The target was a Eubacteriales protein annotated as "Prokaryotic membrane lipoprotein lipid attachment site profile".

Target sequence, possibly a single domain (residues unprefixed): MSCPNCKCNKSKISNDEYEELKEYFKDEIQDYKIVDYIKDNGNHSSYVEVELEDYIVEIEDIDTDNLNLDKVIDALIRNSVK

Starting antibody Fv (prefixes H: and L:, numbered sequentially along each chain): VH: EVQLVQSGPELKKPGASVKVSCKASGYTKTRHFLNWVRQAPGQGLEWMGWIFTGTGLTTYADDFKGRFVFSLDTSVSTAYLQISSLKAEDTAVYYCERQGSEGNWGQGTLVTVSS VL: DIQVTQSPSSLSASVGDRVTITCITSTDVGYSMNWYQQKPGKVPKLLISGKNTLQPGVPSRFSGSGSGTDFTLTISSLQPEDVATYYCLQPNLSSRTFGQGTKVEIK

This is the structural model for those sequences.
């Protein structure tokens, strides 16, 4: 069986594992914000800066339109289990 | 206050196995990432990977995929590091470390592998 | 895994000197770098985390700076109790990496 699209990431953890990580990050996130910047090539870009209890995580490949806590948590989980 | 207490020193022969324990107490939250870190004598710190105590999900650094296995016994709030097919270069202090505000570290477990 | 190169591997300085330790990452890791102090025979102690956040009880002579791939720990005025080995840690959630360490001694 081949992996025809990005569904491979979901097969790496179970639904139960995802829910436990979700509860963990709900407890750990203190704040998050969108940070805009200009790349060396002059193009505008953004990332999400997530403040956890002990450190800051930056998420670059996230859709910032209608950003909410659930989207931030999902991105954190995806970055944790890669 | 969270405390991590590790098992005592181990003296092993090449080819044997060892299981290091890391018992947690004082937790107000049961879910956390627990890191394992190795330090060979006179050498620097090496991150080996983590285990997520909520589910037992693991991640291993590239150099530690294979002979190194993390596990949990949640009934006694204890994490384990098992190393199989021990080699002389596995001689080191092994630390567990709870990812968190003050970076709580276990006291370390010296594993010595000699023939 | 992300590679981290720490320099120098050792240094010797006088009390009161400004000390600078550098970590360079193989890829852009944003603004977060953790810095640890390990005194002989002791467990490592976190000094600085996140975006240059000084941990409680750590003297203000310690500071972190940098972003992207270049990160620096500075001790503005070295004290005798600062004799230790210092490590940076790239704190990515899926793959964490320590620098090789910098042993700091007093002349």
């Amino acid at each position: 069986m081949s992996c025809p699209n990005c569904k491979c990431n979901k097969s790496k953890i179970s639904n139960d594992e995802y829910e436990e990580l979700k509860e963990y990050f709900k407890d750990e996130i203190q704040d998050y914000k969108i940070v805009d910047y200009i790349k060396d090539n002059g193009n505008h870009s953004s990332y999400v800066e997530v403040e956890l209890e002990d450190y800051i995580v930056e998420i670059e490949d996230i859709d910032t339109d209608n950003l909410n806590l659930d989207k931030v948590i999902d991105a954190l989980i995806r970055n944790s289990v890669k | 206050e969270v405390q991590l207490v590790q098992s005592g020193p181990e003296l092993k022969k090449p080819g044997a196995s060892v299981k290091v324990s890391c018992k947690a107490s004082g937790y107000t939250k049961t879910r956390h990432f627990l890191n394992w870190v190795r330090q060979a004598p006179g050498q620097g710190l090496e991150w080996m990977g983590w285990i997520f105590t909520g589910t037992g999900l693991t991640t291993y650094a590239d150099d530690f995929k294979g002979r190194f296995v993390f596990s949990l016994d949640t009934s006694v709030s204890t994490a384990y590091l098992q190393i199989s097919s021990l080699k002389a270069e596995d001689t080191a202090v092994y630390y567990c470390e709870r990812q968190g505000s003050e970076g709580n570290w276990g006291q370390g477990t010296l594993v010595t592998v000699s023939s | 895994d992300i590679q981290v190169t720490q320099s120098p591997s050792s240094l010797s300085a006088s009390v009161g000197d400004r000390v600078t330790i550098t970590c360079i990452t193989s890829t852009d890791v944003g603004y977060s770098m953790n810095w640890y102090q390990q005194k002989p025979g002791k467990v490592p102690k976190l000094l600085i985390s996140g975006k240059n956040t000084l941990q409680p009880g750590v003297p203000s002579r310690f500071s972190g700076s940098g972003s992207g791939t270049d990160f620096t720990l500075t001790i503005s005025s070295l004290q005798p109790e600062d004799v230790a080995t210092y490590y940076c840690l790239q704190p990515n959630l899926s793959s964490r990496t320590f620098g090789q360490g910098t042993k700091v001694e007093i002349k």

All structures and binding effects described here were predicted by computation, and none was measured.

The first design, H:S101T in CDR-H3, was predicted to leave binding about the same. The serine had only grazed the target's E53 and D54, and the threonine grazed just E53. Elsewhere, L:S49 lost its hydrogen bond to the D54 backbone. The extra methyl group apparently found little to pack against, and the starting Fv remained the template.

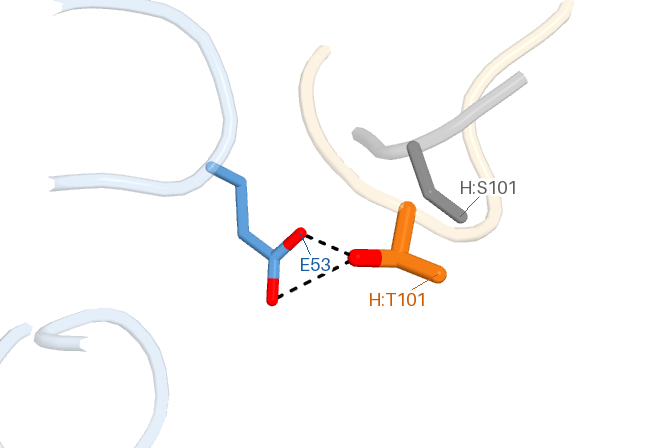
H:S101T near target E53, with the old binder laid onto the new pose, the old side chain gray, the new one orange and target residues blue. Only one of the repeated predictions is pictured each time, with dashes for its possible hydrogen bonds; the text counts only contacts that most of the models share.

L:P91M in CDR-L3 was predicted to boost binding. Proline had scarcely reached Y55, whereas methionine packed against it, as suits a long, flexible, nonpolar side chain beside an aromatic ring. The surroundings shifted too: L:L93 gained packing against L76, and L:N34 replaced L:S49 in bonding to the D54 backbone. These gains seemingly outweighed a loosened contact between L:Y31 and E58 and the approach of L:K51 to the like-charged K33. This design became the template.

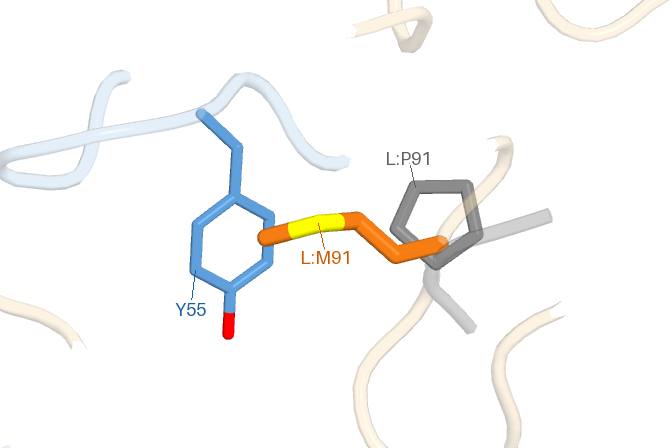
L:P91M beside target Y55.

With H:R31Y/L:K51H, the predicted effect was strongly negative. In the template, H:R31 of CDR-H1 lay against the helical residues E20, E23 and Y24 and formed a salt bridge with E20, while L:K51 of CDR-L2 paired with E49 and rested on I56. The variant could not be placed reliably on the target. Removing two positive charges from an acidic interface was a plausible cause, though their shares could not be separated.

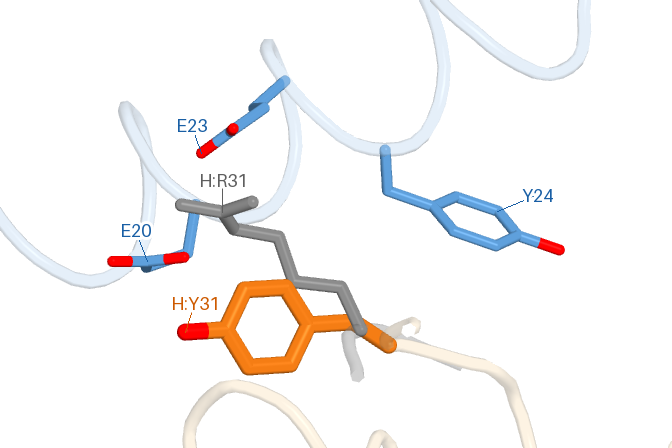
H:R31Y with target E20, E23 and Y24.

The H:K29Y/L:N34H design was less likely to bind, by the model. The lysine in CDR-H1 had brushed D27 and E28, and the tyrosine found no stable partner. In CDR-L1, histidine kept the asparagine's hydrogen bond to the D54 backbone and added packing against Y55. The contacts alone did not explain the decline, although losing a positive charge near acidic residues may have mattered.

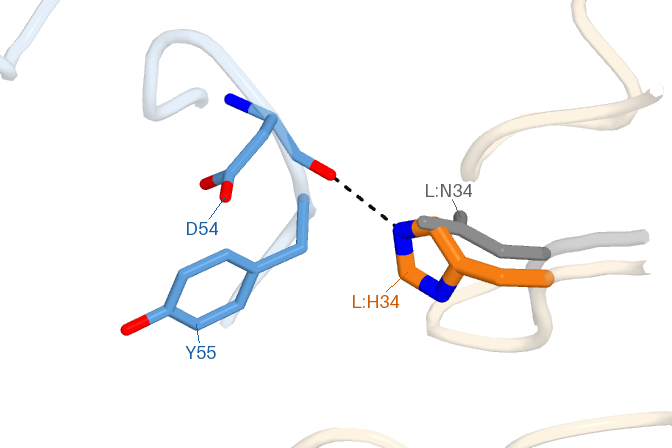
L:N34H with target D54 and Y55.

H:L57V in CDR-H2 was predicted to diminish binding. Leucine had packed against the loop residue I13, but the shorter valine lay against E17 instead. Trading a hydrophobic partner for a charged one probably cost more than was recovered by new packing between L:Y31 and I56.

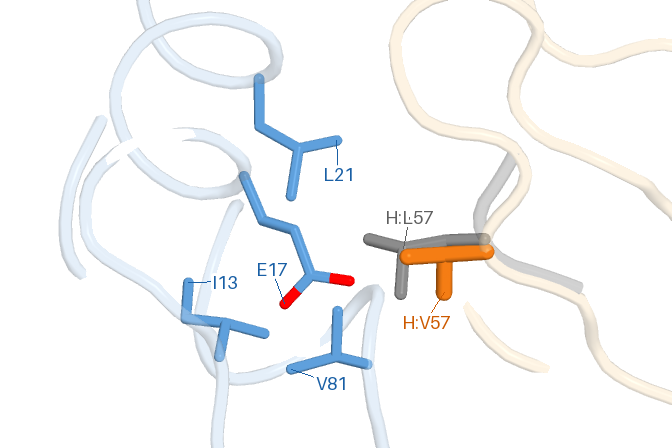
H:L57V among target I13, E17, L21 and V81.

For L:L93N in CDR-L3, the predicted effect was negative. Leucine had nestled among F25, V57, L76, N79 and S80, whereas asparagine kept only a glancing contact with N79. The two side chains are similar in size, so the likely problem was a polar amide facing a largely hydrophobic patch. New packing of H:Q99 against Y55 did not make up for it.

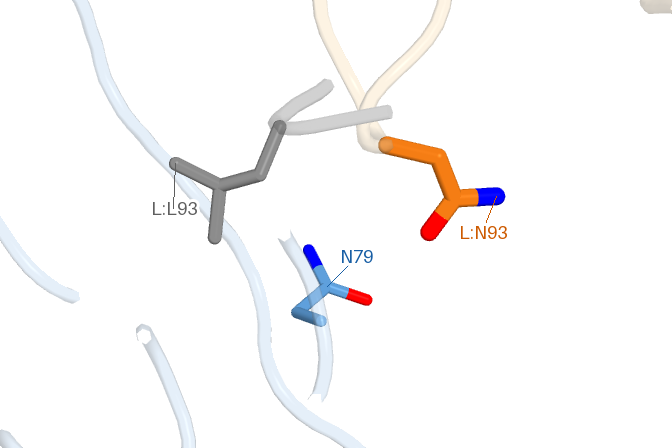
L:L93N near target N79, with the old binder laid onto the new pose.

L:V29R in CDR-L1 left predicted binding essentially unchanged. Valine had only skimmed E58, while arginine reached out to pack against and hydrogen-bond with Y37 and to form a salt bridge with E60. Meanwhile L:N34 lost its bond to D54, and L:K51 parted from both its partner E49 and the repulsive K33. Gains and losses appeared to cancel, and the template still carried only L:P91M.

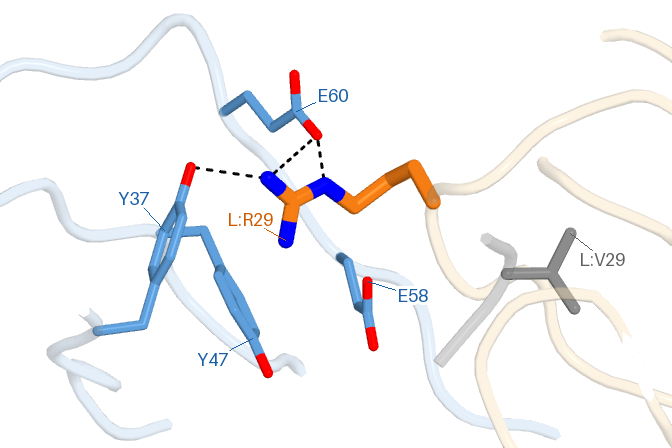
L:V29R with target Y37, Y47, E58 and E60.

H:R31M/H:H32I, at neighboring positions in CDR-H1, was predicted to diminish binding sharply. The arginine had supplied packing along the helix and the salt bridge to E20, while the histidine had made only light contact with Y24. No dependable pose emerged for the variant, so there were no new contacts to interpret.

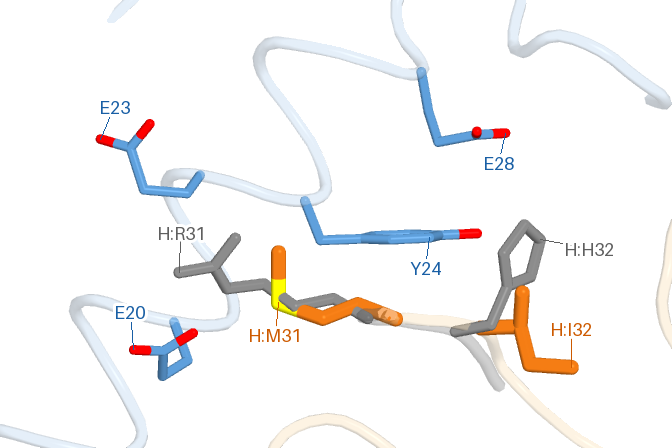
H:R31M/H:H32I with target E20, E23, Y24 and E28.

H:R31M on its own made the Fv less likely to bind, by the model. Methionine still packed against E20, but the salt bridge and the packing against E23 and Y24 were gone, suggesting that a long side chain without a charge was not enough here. The decline was smaller than in the double substitution, which implied that H:H32I had added harm of its own in that setting.

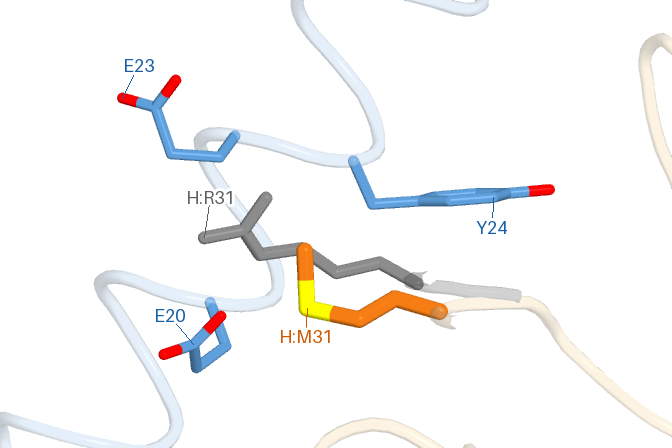
H:R31M with target E20, E23 and Y24.

The predicted effect of H:K29R/H:R31K was positive. Where lysine had merely brushed D27 and E28, H:R29 packed against D27 and formed a salt bridge with E28, plausibly through its longer reach and broad guanidinium group. H:K31 gave up packing against E23 and Y24, as methionine had, but preserved the salt bridge to E20. That pointed to charge as the main requirement at this position. Neither substitution was tested alone, and both entered the template.

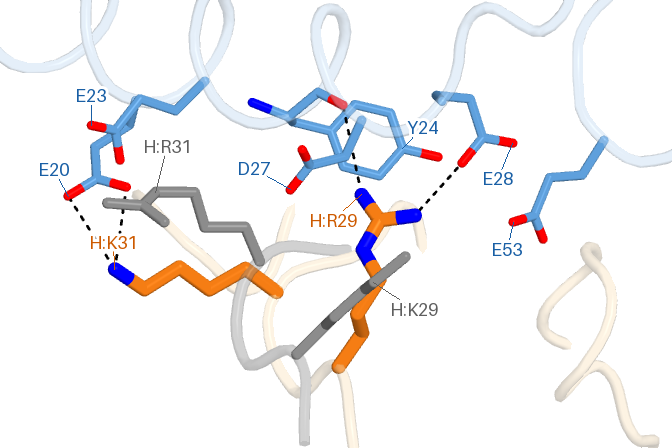
H:K29R/H:R31K with target E20, E23, Y24, D27, E28 and E53.

H:T55V/L:V29K/L:Y31K was predicted to boost binding. In CDR-L1, the tyrosine's backbone had hydrogen-bonded to E58. L:K31 instead packed against E58, formed a salt bridge with it and made a backbone-to-backbone hydrogen bond with I56 on the same strand. L:K29 had no lasting contact, where valine had skimmed E58, and H:V55 in CDR-H2 covered E17 and E20 as threonine had.

Nearby, L:S32 gained packing against Y55, and L:K51 packed against E51 and bonded to the L52 backbone, while H:F33, H:W50 and H:L57 lost packing against F25, S80 and E17, respectively. The new charge pair at E58 was an attractive explanation, but no substitution was isolated. All three were carried into the template.

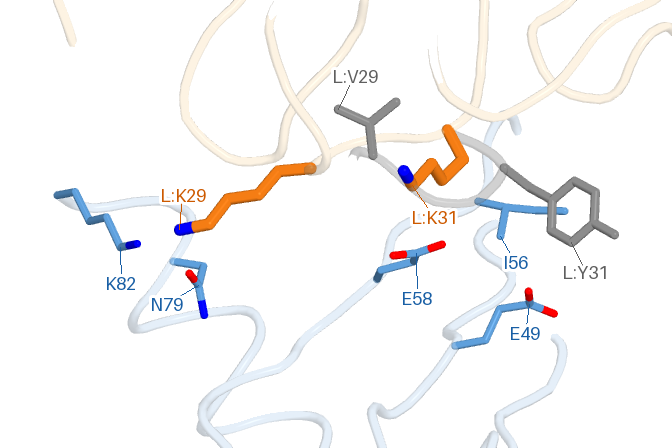
L:V29K/L:Y31K with target E49, I56, E58, N79 and K82.

By the model, H:G100Q/L:K51P/L:M91V was less likely to bind. L:K51 had by now packed against E51, D54, Y55 and I56, with a salt bridge to E51 and hydrogen bonds to the backbone of L52 and E53. Proline, with neither the reach nor the charge, kept none of this. H:Q100 in CDR-H3 retained the glycine's backbone bond to D54, and L:V91 still packed against Y55. Elsewhere, H:F33 regained F25 and H:S101 bonded to D54, while H:H32 left Y24. The lost lysine was the likeliest cause, though it was not tested alone.

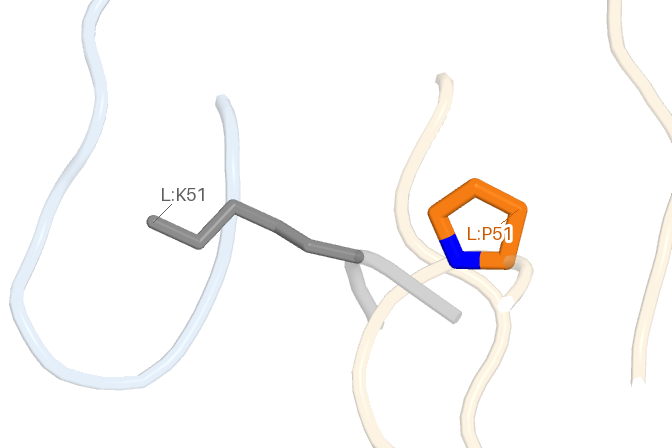
L:K51P, with the old binder laid onto the new pose and no target residue close enough to draw.

L:D28Y/L:S32Q/L:K51R had a negative predicted effect. In CDR-L1, the aspartate had grazed E58 and the tyrosine made no consistent contact. Glutamine kept the serine's hydrogen bond to the I56 backbone but packed against I56 rather than Y55. L:R51 retained the positive charge, yet the lysine's network shrank to a faint contact with I56. The compact ammonium group of lysine may have suited this loop better, or the accompanying substitutions may have disturbed the fit.

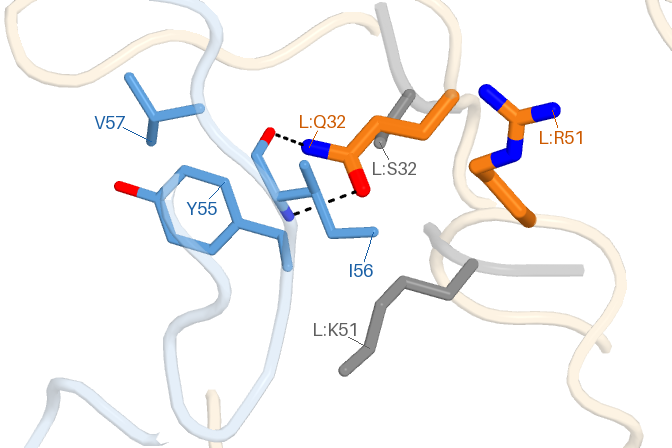
L:S32Q/L:K51R with target Y55, I56 and V57, the old binder laid onto the new pose.

For H:L57F/H:S101A, the predicted effect was roughly neutral. Phenylalanine kept the leucine's contact with I13 and extended to E17 and V81, while alanine lost the hydrogen bond that serine made to E53 in this template. Backbone hydrogen bonds also appeared from H:V55 to E20 and from L:L93 to S80. The substitutions may have offset each other or each mattered little, and neither was kept.

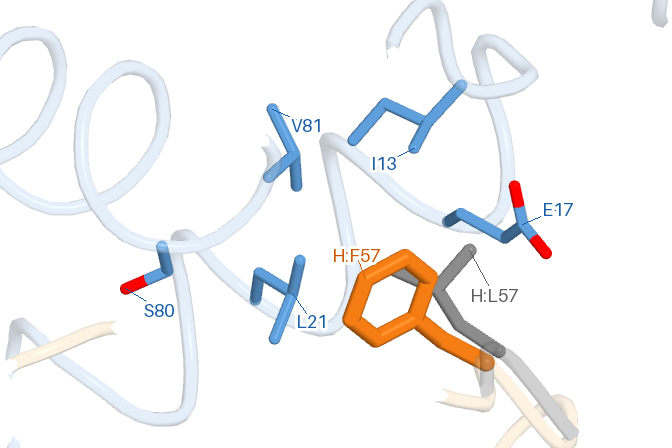
H:L57F among target I13, E17, L21, S80 and V81.

H:R29K/H:G100R was predicted to diminish binding. H:R29 had formed salt bridges with E28 and E53, whereas the lysine paired with D27. H:R100 took over E28 and E53 and also paired with D54, but the glycine's backbone bond to D54 disappeared, as did the bond from H:S101 to E53 and the packing of H:H32 against Y24. The new arginine seemed mostly to take acidic partners that were already engaged, perhaps while distorting CDR-H3.

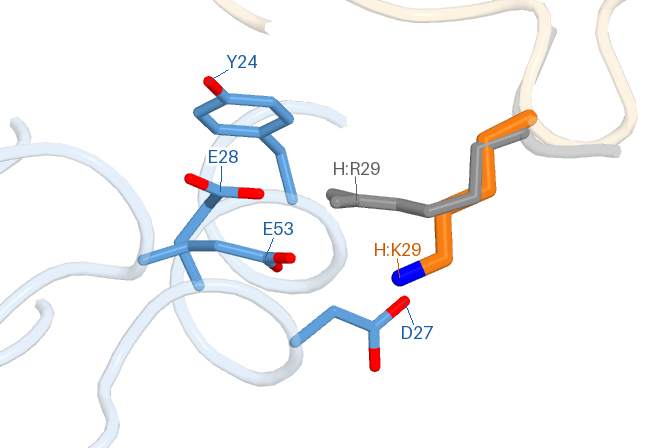
H:R29K with target Y24, D27, E28 and E53.

L:K29E made the Fv less likely to bind, by the model. Neither side chain held a steady contact with the target, so the effect appeared to be indirect. L:K51 lost its packing and salt bridge with E51 and its bond to the L52 backbone, while H:S101 gained packing against E53. A negative charge near this acidic surface may have shifted the light chain.

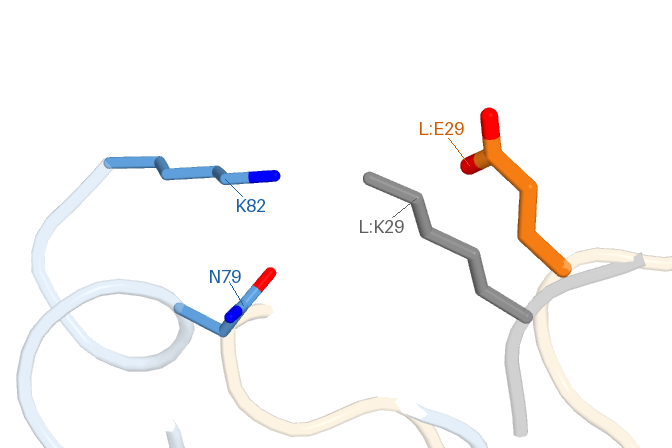
L:K29E with target N79 and K82.

The best design overall was therefore the template carrying H:K29R/H:R31K/H:T55V/L:V29K/L:Y31K/L:P91M. By the model it was far more likely to bind than the starting Fv, with moderate confidence in the predicted interface.

Final sequence: VH: EVQLVQSGPELKKPGASVKVSCKASGYTRTKHFLNWVRQAPGQGLEWMGWIFTGVGLTTYADDFKGRFVFSLDTSVSTAYLQISSLKAEDTAVYYCERQGSEGNWGQGTLVTVSS VL: DIQVTQSPSSLSASVGDRVTITCITSTDKGKSMNWYQQKPGKVPKLLISGKNTLQPGVPSRFSGSGSGTDFTLTISSLQPEDVATYYCLQMNLSSRTFGQGTKVEIK

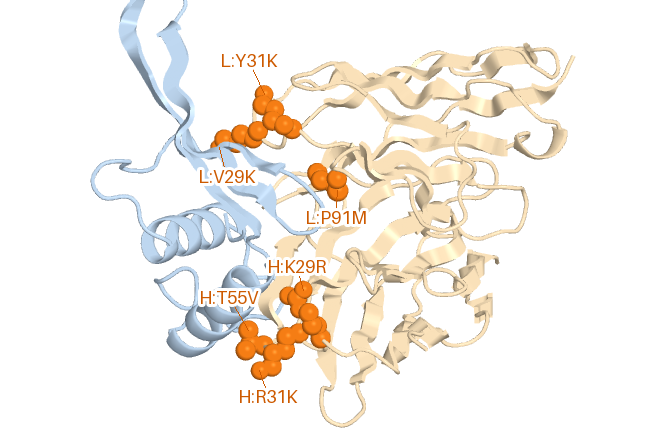
The whole final complex, with the target pale blue, the binder pale orange and side chains that differ from the start as orange spheres.

Taken together, the predictions favored well-placed positive charges against the target's acidic residues: lysine or arginine at H:31 for E20, arginine at H:29 for E28 and E53, lysine at L:31 for E58, and lysine at L:51 for E51 and the adjoining backbone. Of these positions, only H:31 was probed by a single substitution. They also favored hydrophobic side chains with enough reach, namely methionine at L:91 against Y55, leucine at L:93 among F25, V57 and L76, and leucine or perhaps phenylalanine at H:57 against I13. H:F33 and H:F52, which were never varied, covered L21 and Y24, while H:G100, L:G50, L:K31 and L:S32 held D54 and I56 through hydrogen bonds involving the backbone.

The predictions disfavored an uncharged residue at H:31, a polar one at L:93, a shorter one at H:57 and an acidic one at L:29. Every design that replaced L:K51 or H:G100 also fared worse, though always alongside other substitutions. Added salt bridges brought no predicted gain in the designs where they came at the expense of the hydrogen bonding to D54.